The target was a MarR family transcriptional regulator from Bacillota.

Target sequence: MNFHDPNSLQHIFAQVIRLYHQRTQGLLDKVGVYPGQPFLLFALVHMNGQSQKDLAEKLNIKASTIATMVKRMEKVGLIERRQDPVDQRVSRVYITEEGKKVCEEVMKIKETISQETFCNFTEEEQLLLRRLLMQVHENLKNACRNT

Starting binder sequence: DDDDDEDEAEYFFNEIARAADEVDDIEKDAKKSGVDDDEVEEVVEKAEQEVFNSFFSFLFSFDSFESVYSSFFNYFDR

The two are predicted to dock like this:
């Protein structure tokens, strides 16, 4: 009597997704990145010295949420705040050298996971895998359109 | 012609924004519950993992570092 197939495509696919997320979290833990804050760092890499109000507006998040994020990231040295010299009610946010290093390490995680996940295949196996995954992606994309 | 890529980037960033706002709400609720500061920090860190997960889903939706940065910076400058 067969109750389950642990090698079913659905089971294997779910486990691949889980392990991919788990490995990503493990790499982030090694870098020392605070979960949830990397897009603020990327915004400051793009345009340093923005006000907290401008950051909230551009990132489409609440002013209170930006204030909490900025306070926490300043405590660990990823950013620093300075009062605007003209209007002391305005707080401007600057990325530190440590914050820039974190941005670089976050981007390296993408390459690291790709290398770890897709090693031990021949070139032909990688091409076939990509073609099969593209079909899975298209099937799901079409199913999502029908909602 | 593929305008779906710009819509997908906006979707991801709006989900990240929503998750970040939810972290702030969770922190406020934990502080109101009277648990100590260490428990508040633990709850907030778990909630922030959802923001990271949304961000990394976005990051892995693109082929290269350049396309990731370009997509984020175009959204940011919109």
């Amino acid at each position: 009597m067969n109750f389950h197939d642990p090698n079913s495509l659905q089971h294997i696919f779910a486990q691949v997704i889980r392990l991919y997320h788990q490995r990503t979290q493990g790499l982030l833990d090694k870098v020392g990145v605070y979960p949830g804050q990397p897009f603020l760092l990327f915004a400051l890499v793009h345009m340093n010295g923005q006000s907290q109000k401008d950051l909230a507006e551009k990132l489409n998040i609440k002013a209170s949420t930006i204030a909490t994020m900025v306070k926490r990231m300043e405590k660990v040295g990823l950013i620093e705040r300075r009062q605007d010299p003209v209007d002391q009610r305005v707080s401007r946010v600057y990325i530190t050298e440590e914050g820039k290093k974190v941005c670089e390490e976050v981007m390296k995680i993408k390459e690291t996971i790709s290398q770890e996940t897709f090693c031990n295949f021949t070139e032909e196996e990688q091409l076939l895998l990509r073609r099969l995954l593209m079909q899975v992606h298209e099937n799901l994309k079409n199913a999502c359109r029908n909602t | 012609d593929d305008d779906d890529d710009e819509d997908e980037a906006e979707y991801f960033f709006n989900e990240i924004a929503r998750a970040a706002d939810e972290v702030d709400d969770i922190e406020k609720d934990a502080k109101k519950s009277g648990v100590d500061d260490d428990e508040v920090e633990e709850v907030v860190e778990k909630a922030e993992q959802e923001v990271f997960n949304s961000f990394f889903s976005f990051l892995f939706s693109f082929d290269s570092f350049e396309s990731v940065y370009s997509s984020f910076f175009n959204y940011f400058d919109r």

Nothing was tested at the bench, so all structures and effects on binding described here are computed predictions.

The first design, D21A, was predicted to be harmful relative to the starting binder. D21, in the binder's first helix, had lain against target I61 and K62 and hydrogen-bonded to T65 and the K62 backbone. Alanine cannot make those bonds, which may be why the mutant could not be placed reliably on the target. The starting binder remained the working design.

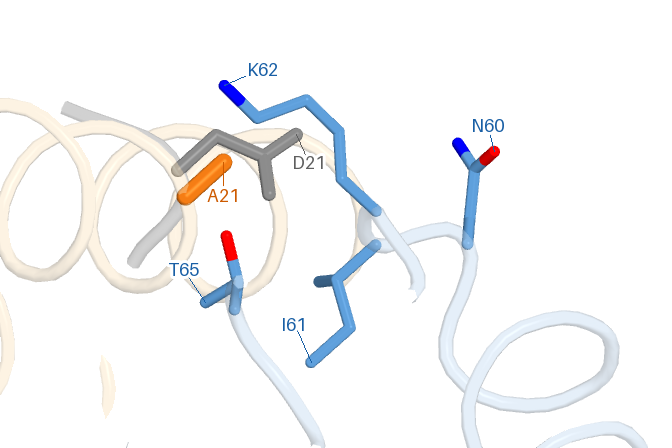
Binder mutation D21A overlaid on the earlier pose, with the old side chain gray, the new one orange and target N60, I61, K62 and T65 blue. Only one of the repeated predictions is pictured each time, with dashes for its possible hydrogen bonds; the text goes by what most predictions agree on, which may be fewer bonds.

F52V/F55I, in the second helix, also gave a predicted loss and was dropped. F52 had covered target L28, V33, Y34, P35 and P38, while F55 had met target P38, F39 and F42. The smaller, branched side chains probably filled this largely nonpolar surface less well, and no clear binding mode remained.

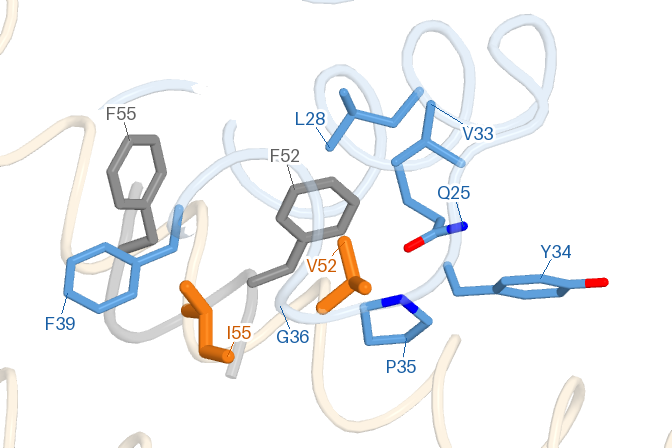
F52V/F55I near target L28, Y34, P35 and F39.

F76M, in the third helix, was predicted to be neutral. Methionine kept the ring's contacts with target K58 and L59 and exchanged Q50 for A43 and H46, suggesting that a flexible nonpolar chain served about as well. The mutation was not adopted.

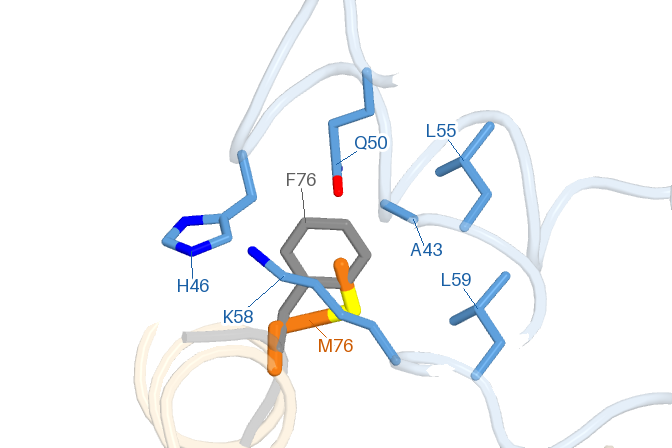
F76M among target A43, H46, Q50, K58 and L59.

For D21E/E48L the predicted effect was negative, and the pair was discarded. Glutamate lengthened the side chain that had bonded to target K62 and T65. Leucine removed the second-helix charge that had formed a salt bridge with target R72, beside P35. Either could have accounted for the resulting uncertain placement.

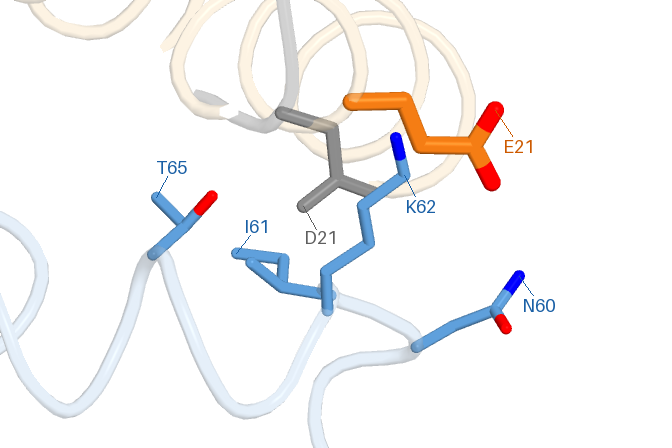
D21E beside target I61, K62 and T65.

F65Y, in the third helix, was predicted to be harmless. Both rings rested on target M107, and the added hydroxyl found no target partner. With no advantage to carry forward, the working design kept F65.

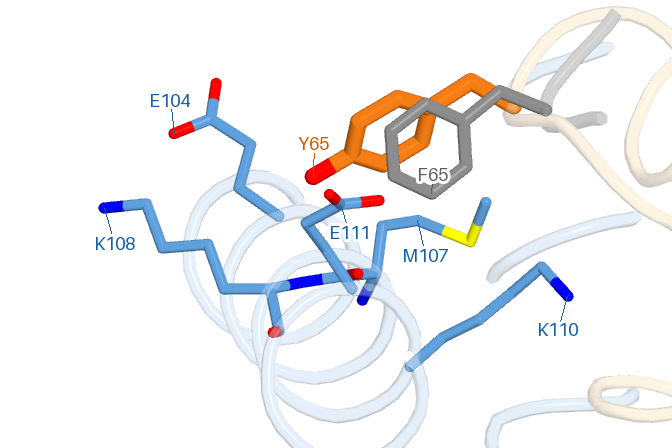
F65Y near target E104, M107 and K110.

Q49N/F56D, in the second helix, was predicted to be deleterious and was set aside. Q49 had only grazed target Q25 and P35, whereas F56 had nestled against target T24, L28 and V106. Burying a carboxylate there would be costly, a plausible reason why no convincing complex emerged, although neither mutation was tried alone.

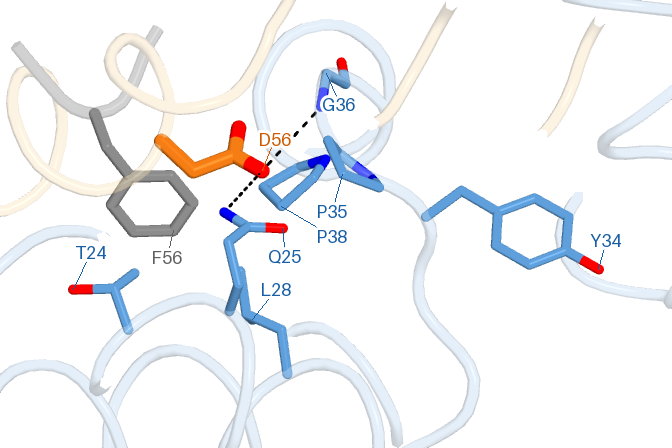
F56D near target T24, Q25, L28 and P38.

A predicted loss also ruled out F72I/F76Y. In the third helix, F72 had contacted target F39, F42, A43 and L59, and F76 had reached target Q50, K58 and L59. Removing one ring and making the other more polar may have spoiled this packing, but the modelled arrangement was too uncertain to show how.

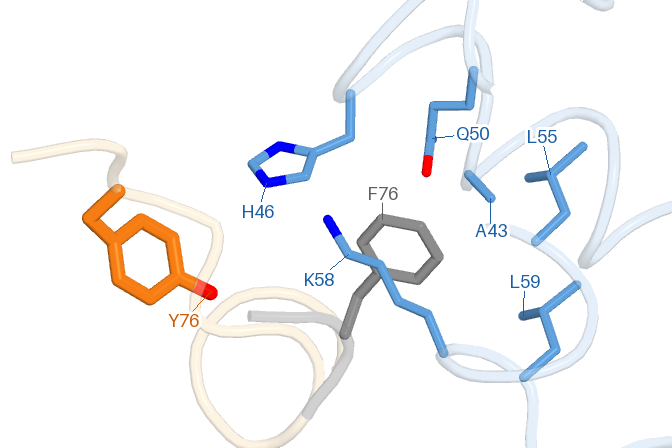
F76Y overlaid on the earlier pose, with target H46, Q50, K58 and L59.

D21G/N53S/F56Y was predicted to be harmful and was not kept. Glycine removed the side-chain bonds to target K62 and T65 and may have loosened the first helix. Serine shortened the residue that had hydrogen-bonded to target Q25, and tyrosine added a hydroxyl to the ring beside target L28. Without a dependable structure, their contributions could not be separated.

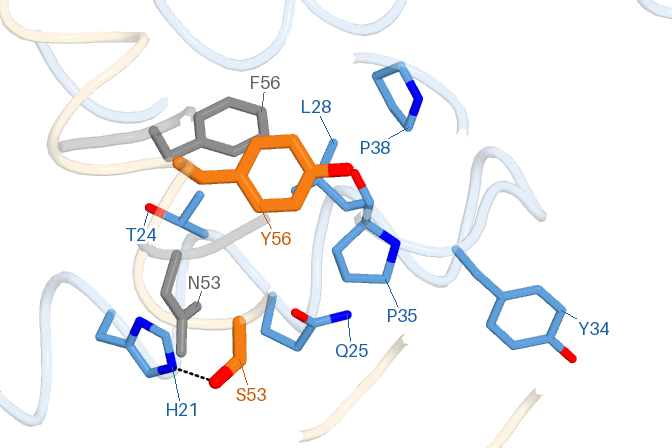
N53S/F56Y near target H21, T24, Q25 and L28.

E48V/R78Y had a negative predicted effect, leaving the working design unchanged. The binder's terminal R78 had made no lasting target contact, so losing the salt bridge from E48 to target R72 seemed the likelier cause. The mutant's position on the target was unresolved.

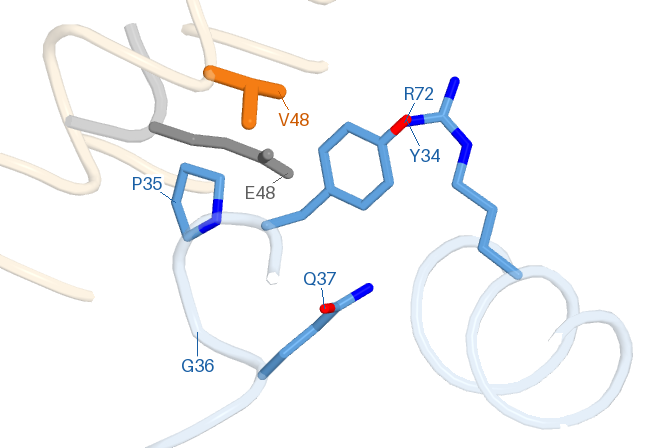
E48V with target P35, Q37 and R72.

A20I/Y75F was predicted to be beneficial and became the working design. In the first helix, A20 had only brushed target F39, I61 and T65, whereas isoleucine sat firmly against target G36, F39 and I61. Position 75, in the third helix, stayed at the fringe of the interface. Filling a nonpolar gap at position 20 was thus the more plausible explanation, though it was not isolated. Nearby, binder D24 switched its hydrogen bond from target S64 to T65.

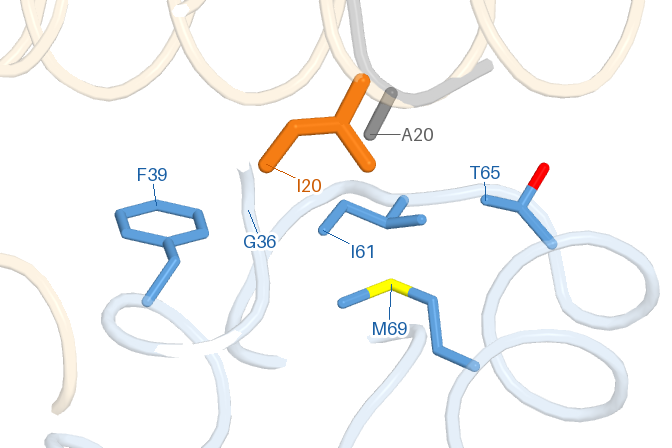
A20I among target G36, F39, I61, T65 and M69.

On this new background, F55I produced a large predicted loss and was rejected. The second-helix ring had leaned on target P38 and F42, and with isoleucine the binder no longer had a well-defined placement. The site appeared to need the reach or flat face of phenylalanine, beyond nonpolar character alone.

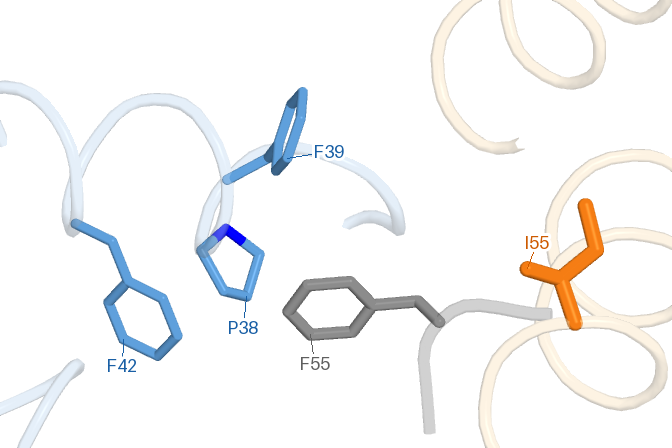
F55I overlaid on the earlier pose, with target P38, F39 and F42.

F52R was predicted to be helpful and was carried forward. Arginine retained the ring's contacts with target Q25, L28 and P35, presumably through its long hydrocarbon stem, which the valine tried earlier lacked. Elsewhere, binder I20 reached target M69, binder N53 hydrogen-bonded to target H21, and binder V68 met target K110, while binder F56 lost target V106. The contacts at position 52 did not themselves explain the gain.

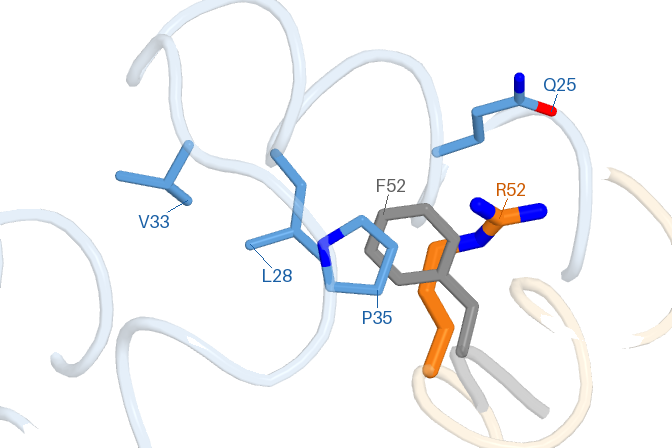
F52R beside target Q25, L28, V33 and P35.

D4E/N53Y/F76M brought a large predicted gain, and all three mutations entered the working design. In the first helix, E4 came only lightly against target K141. Y53 replaced a hydrogen bond to target H21 with packing against that residue, and M76 kept target A43, H46, K58 and L59 while losing Q50. Binder R52, L59 and Y69 also gained contacts with target T24, F42 and V45, respectively. Since F76M alone had been predicted to be neutral, the tyrosine-histidine pairing was an attractive explanation, but the background had changed and no single mutation could be credited.

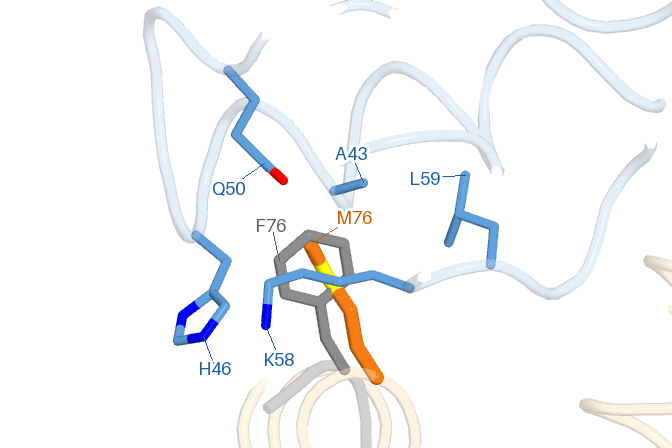
F76M with target A43, H46, Q50, K58 and L59.

The predicted effect of F60N/S70Q was strongly negative, and it was dropped. F60, late in the second helix, had spanned target Y20, K110 and I113. Asparagine touched and hydrogen-bonded to Y20 but lost the others. Position 70, in the third helix, had no steady target partner before or after. A new salt bridge from binder R52 to target D29 evidently did not compensate.

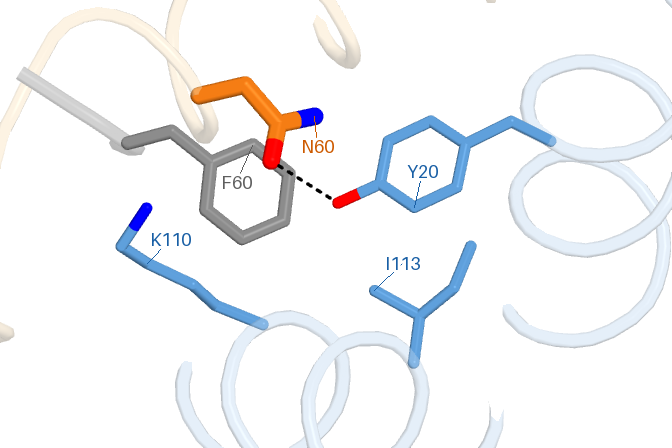
F60N beside target Y20, K110 and I113.

F72I alone was predicted to be deleterious and was not retained. Isoleucine still met target F42 and A43 but no longer reached F39, and binder M76 and D77 lost their hold on target H46. Despite new contacts between the third helix and target M47, the ring seemed to seat this helix better.

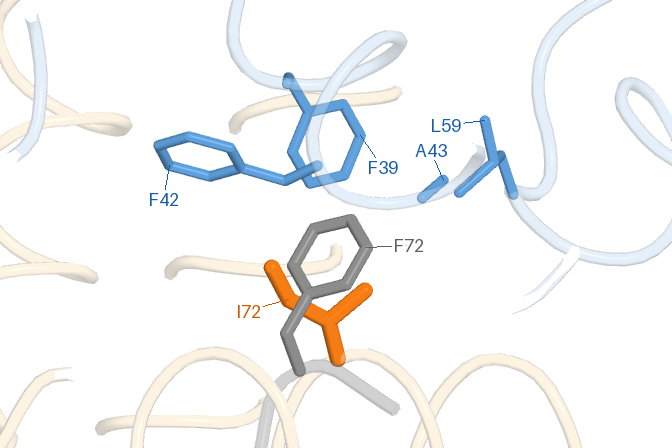
F72I among target F39, F42, A43 and L59.

F60N by itself was predicted to be very harmful, so the working design kept F60. Again, a hydrogen bond to target Y20 replaced the ring's packing against Y20, K110 and I113. The large loss therefore did not require S70Q, and probably reflected the nonpolar surface given up.

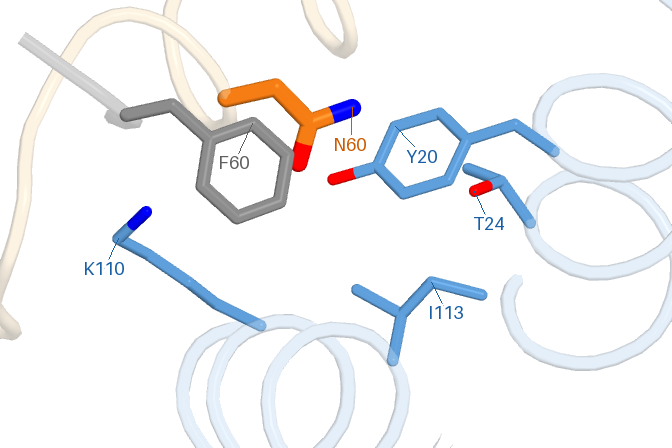
F60N with target Y20, T24, K110 and I113.

E8Q/D24N, in the first helix, gave a large predicted loss and was discarded. Q8 lost the hydrogen bond that E8 had made to target H137, while N24 preserved the contact and hydrogen bond with target T65. Among other shifts, binder D77 lost its salt bridge to target K58. The missing H137 bond or the reduced negative charge may have mattered, but the two mutations were not separated.

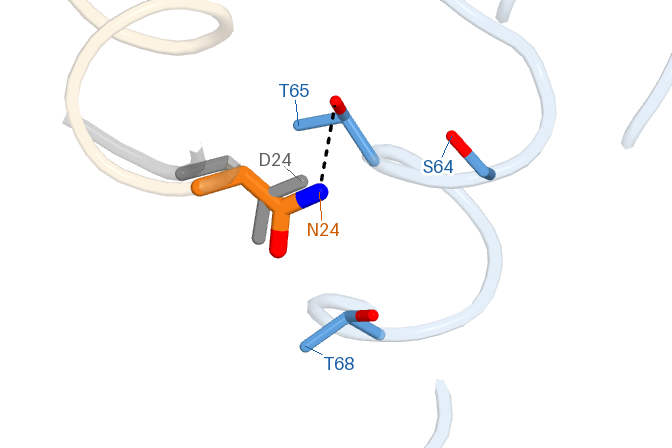
D24N beside target S64, T65 and T68.

The best design overall carried D4E/A20I/F52R/N53Y/Y75F/F76M. It represented a large predicted gain over the starting binder, and its interface was modelled with confidence.

Final binder sequence: DDDEDEDEAEYFFNEIARAIDEVDDIEKDAKKSGVDDDEVEEVVEKAEQEVRYSFFSFLFSFDSFESVYSSFFNFMDR

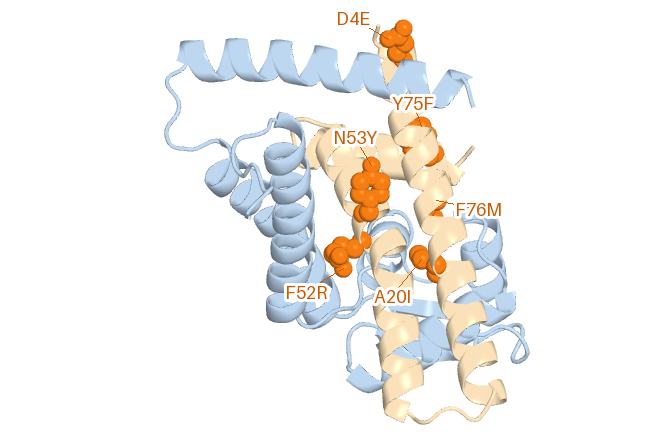
The whole final complex, with the target pale blue, the binder pale orange and side chains that differ from the start as orange spheres.

Taken together, the predictions favored a broad nonpolar interface edged with polar contacts. The clearest preferences were for phenylalanine at binder position 55, against target P38 and F42; at 60, against target Y20, K110 and I113; and at 72, against target F39, F42 and A43. Arginine was preferred at 52, where in the final complex it combined packing with hydrogen bonds to target T24 and Q25. Isoleucine at 20, beside target F39 and I61, and tyrosine at 53, against target H21, belonged to favored combinations. Binder position 65 accepted phenylalanine or tyrosine, and 76 accepted phenylalanine or methionine.

Around this core, the predictions favored keeping binder D21 for its hydrogen bonds to target K62 and T65. Less directly, they supported the acidic side chains at binder positions 8, 24 and 48 and the phenylalanine at 56, which were changed only in combinations. They argued against shrinking the rings at 55 and 72 to isoleucine, trading the ring at 60 for a small polar side chain, and stripping acidic groups from the first helix.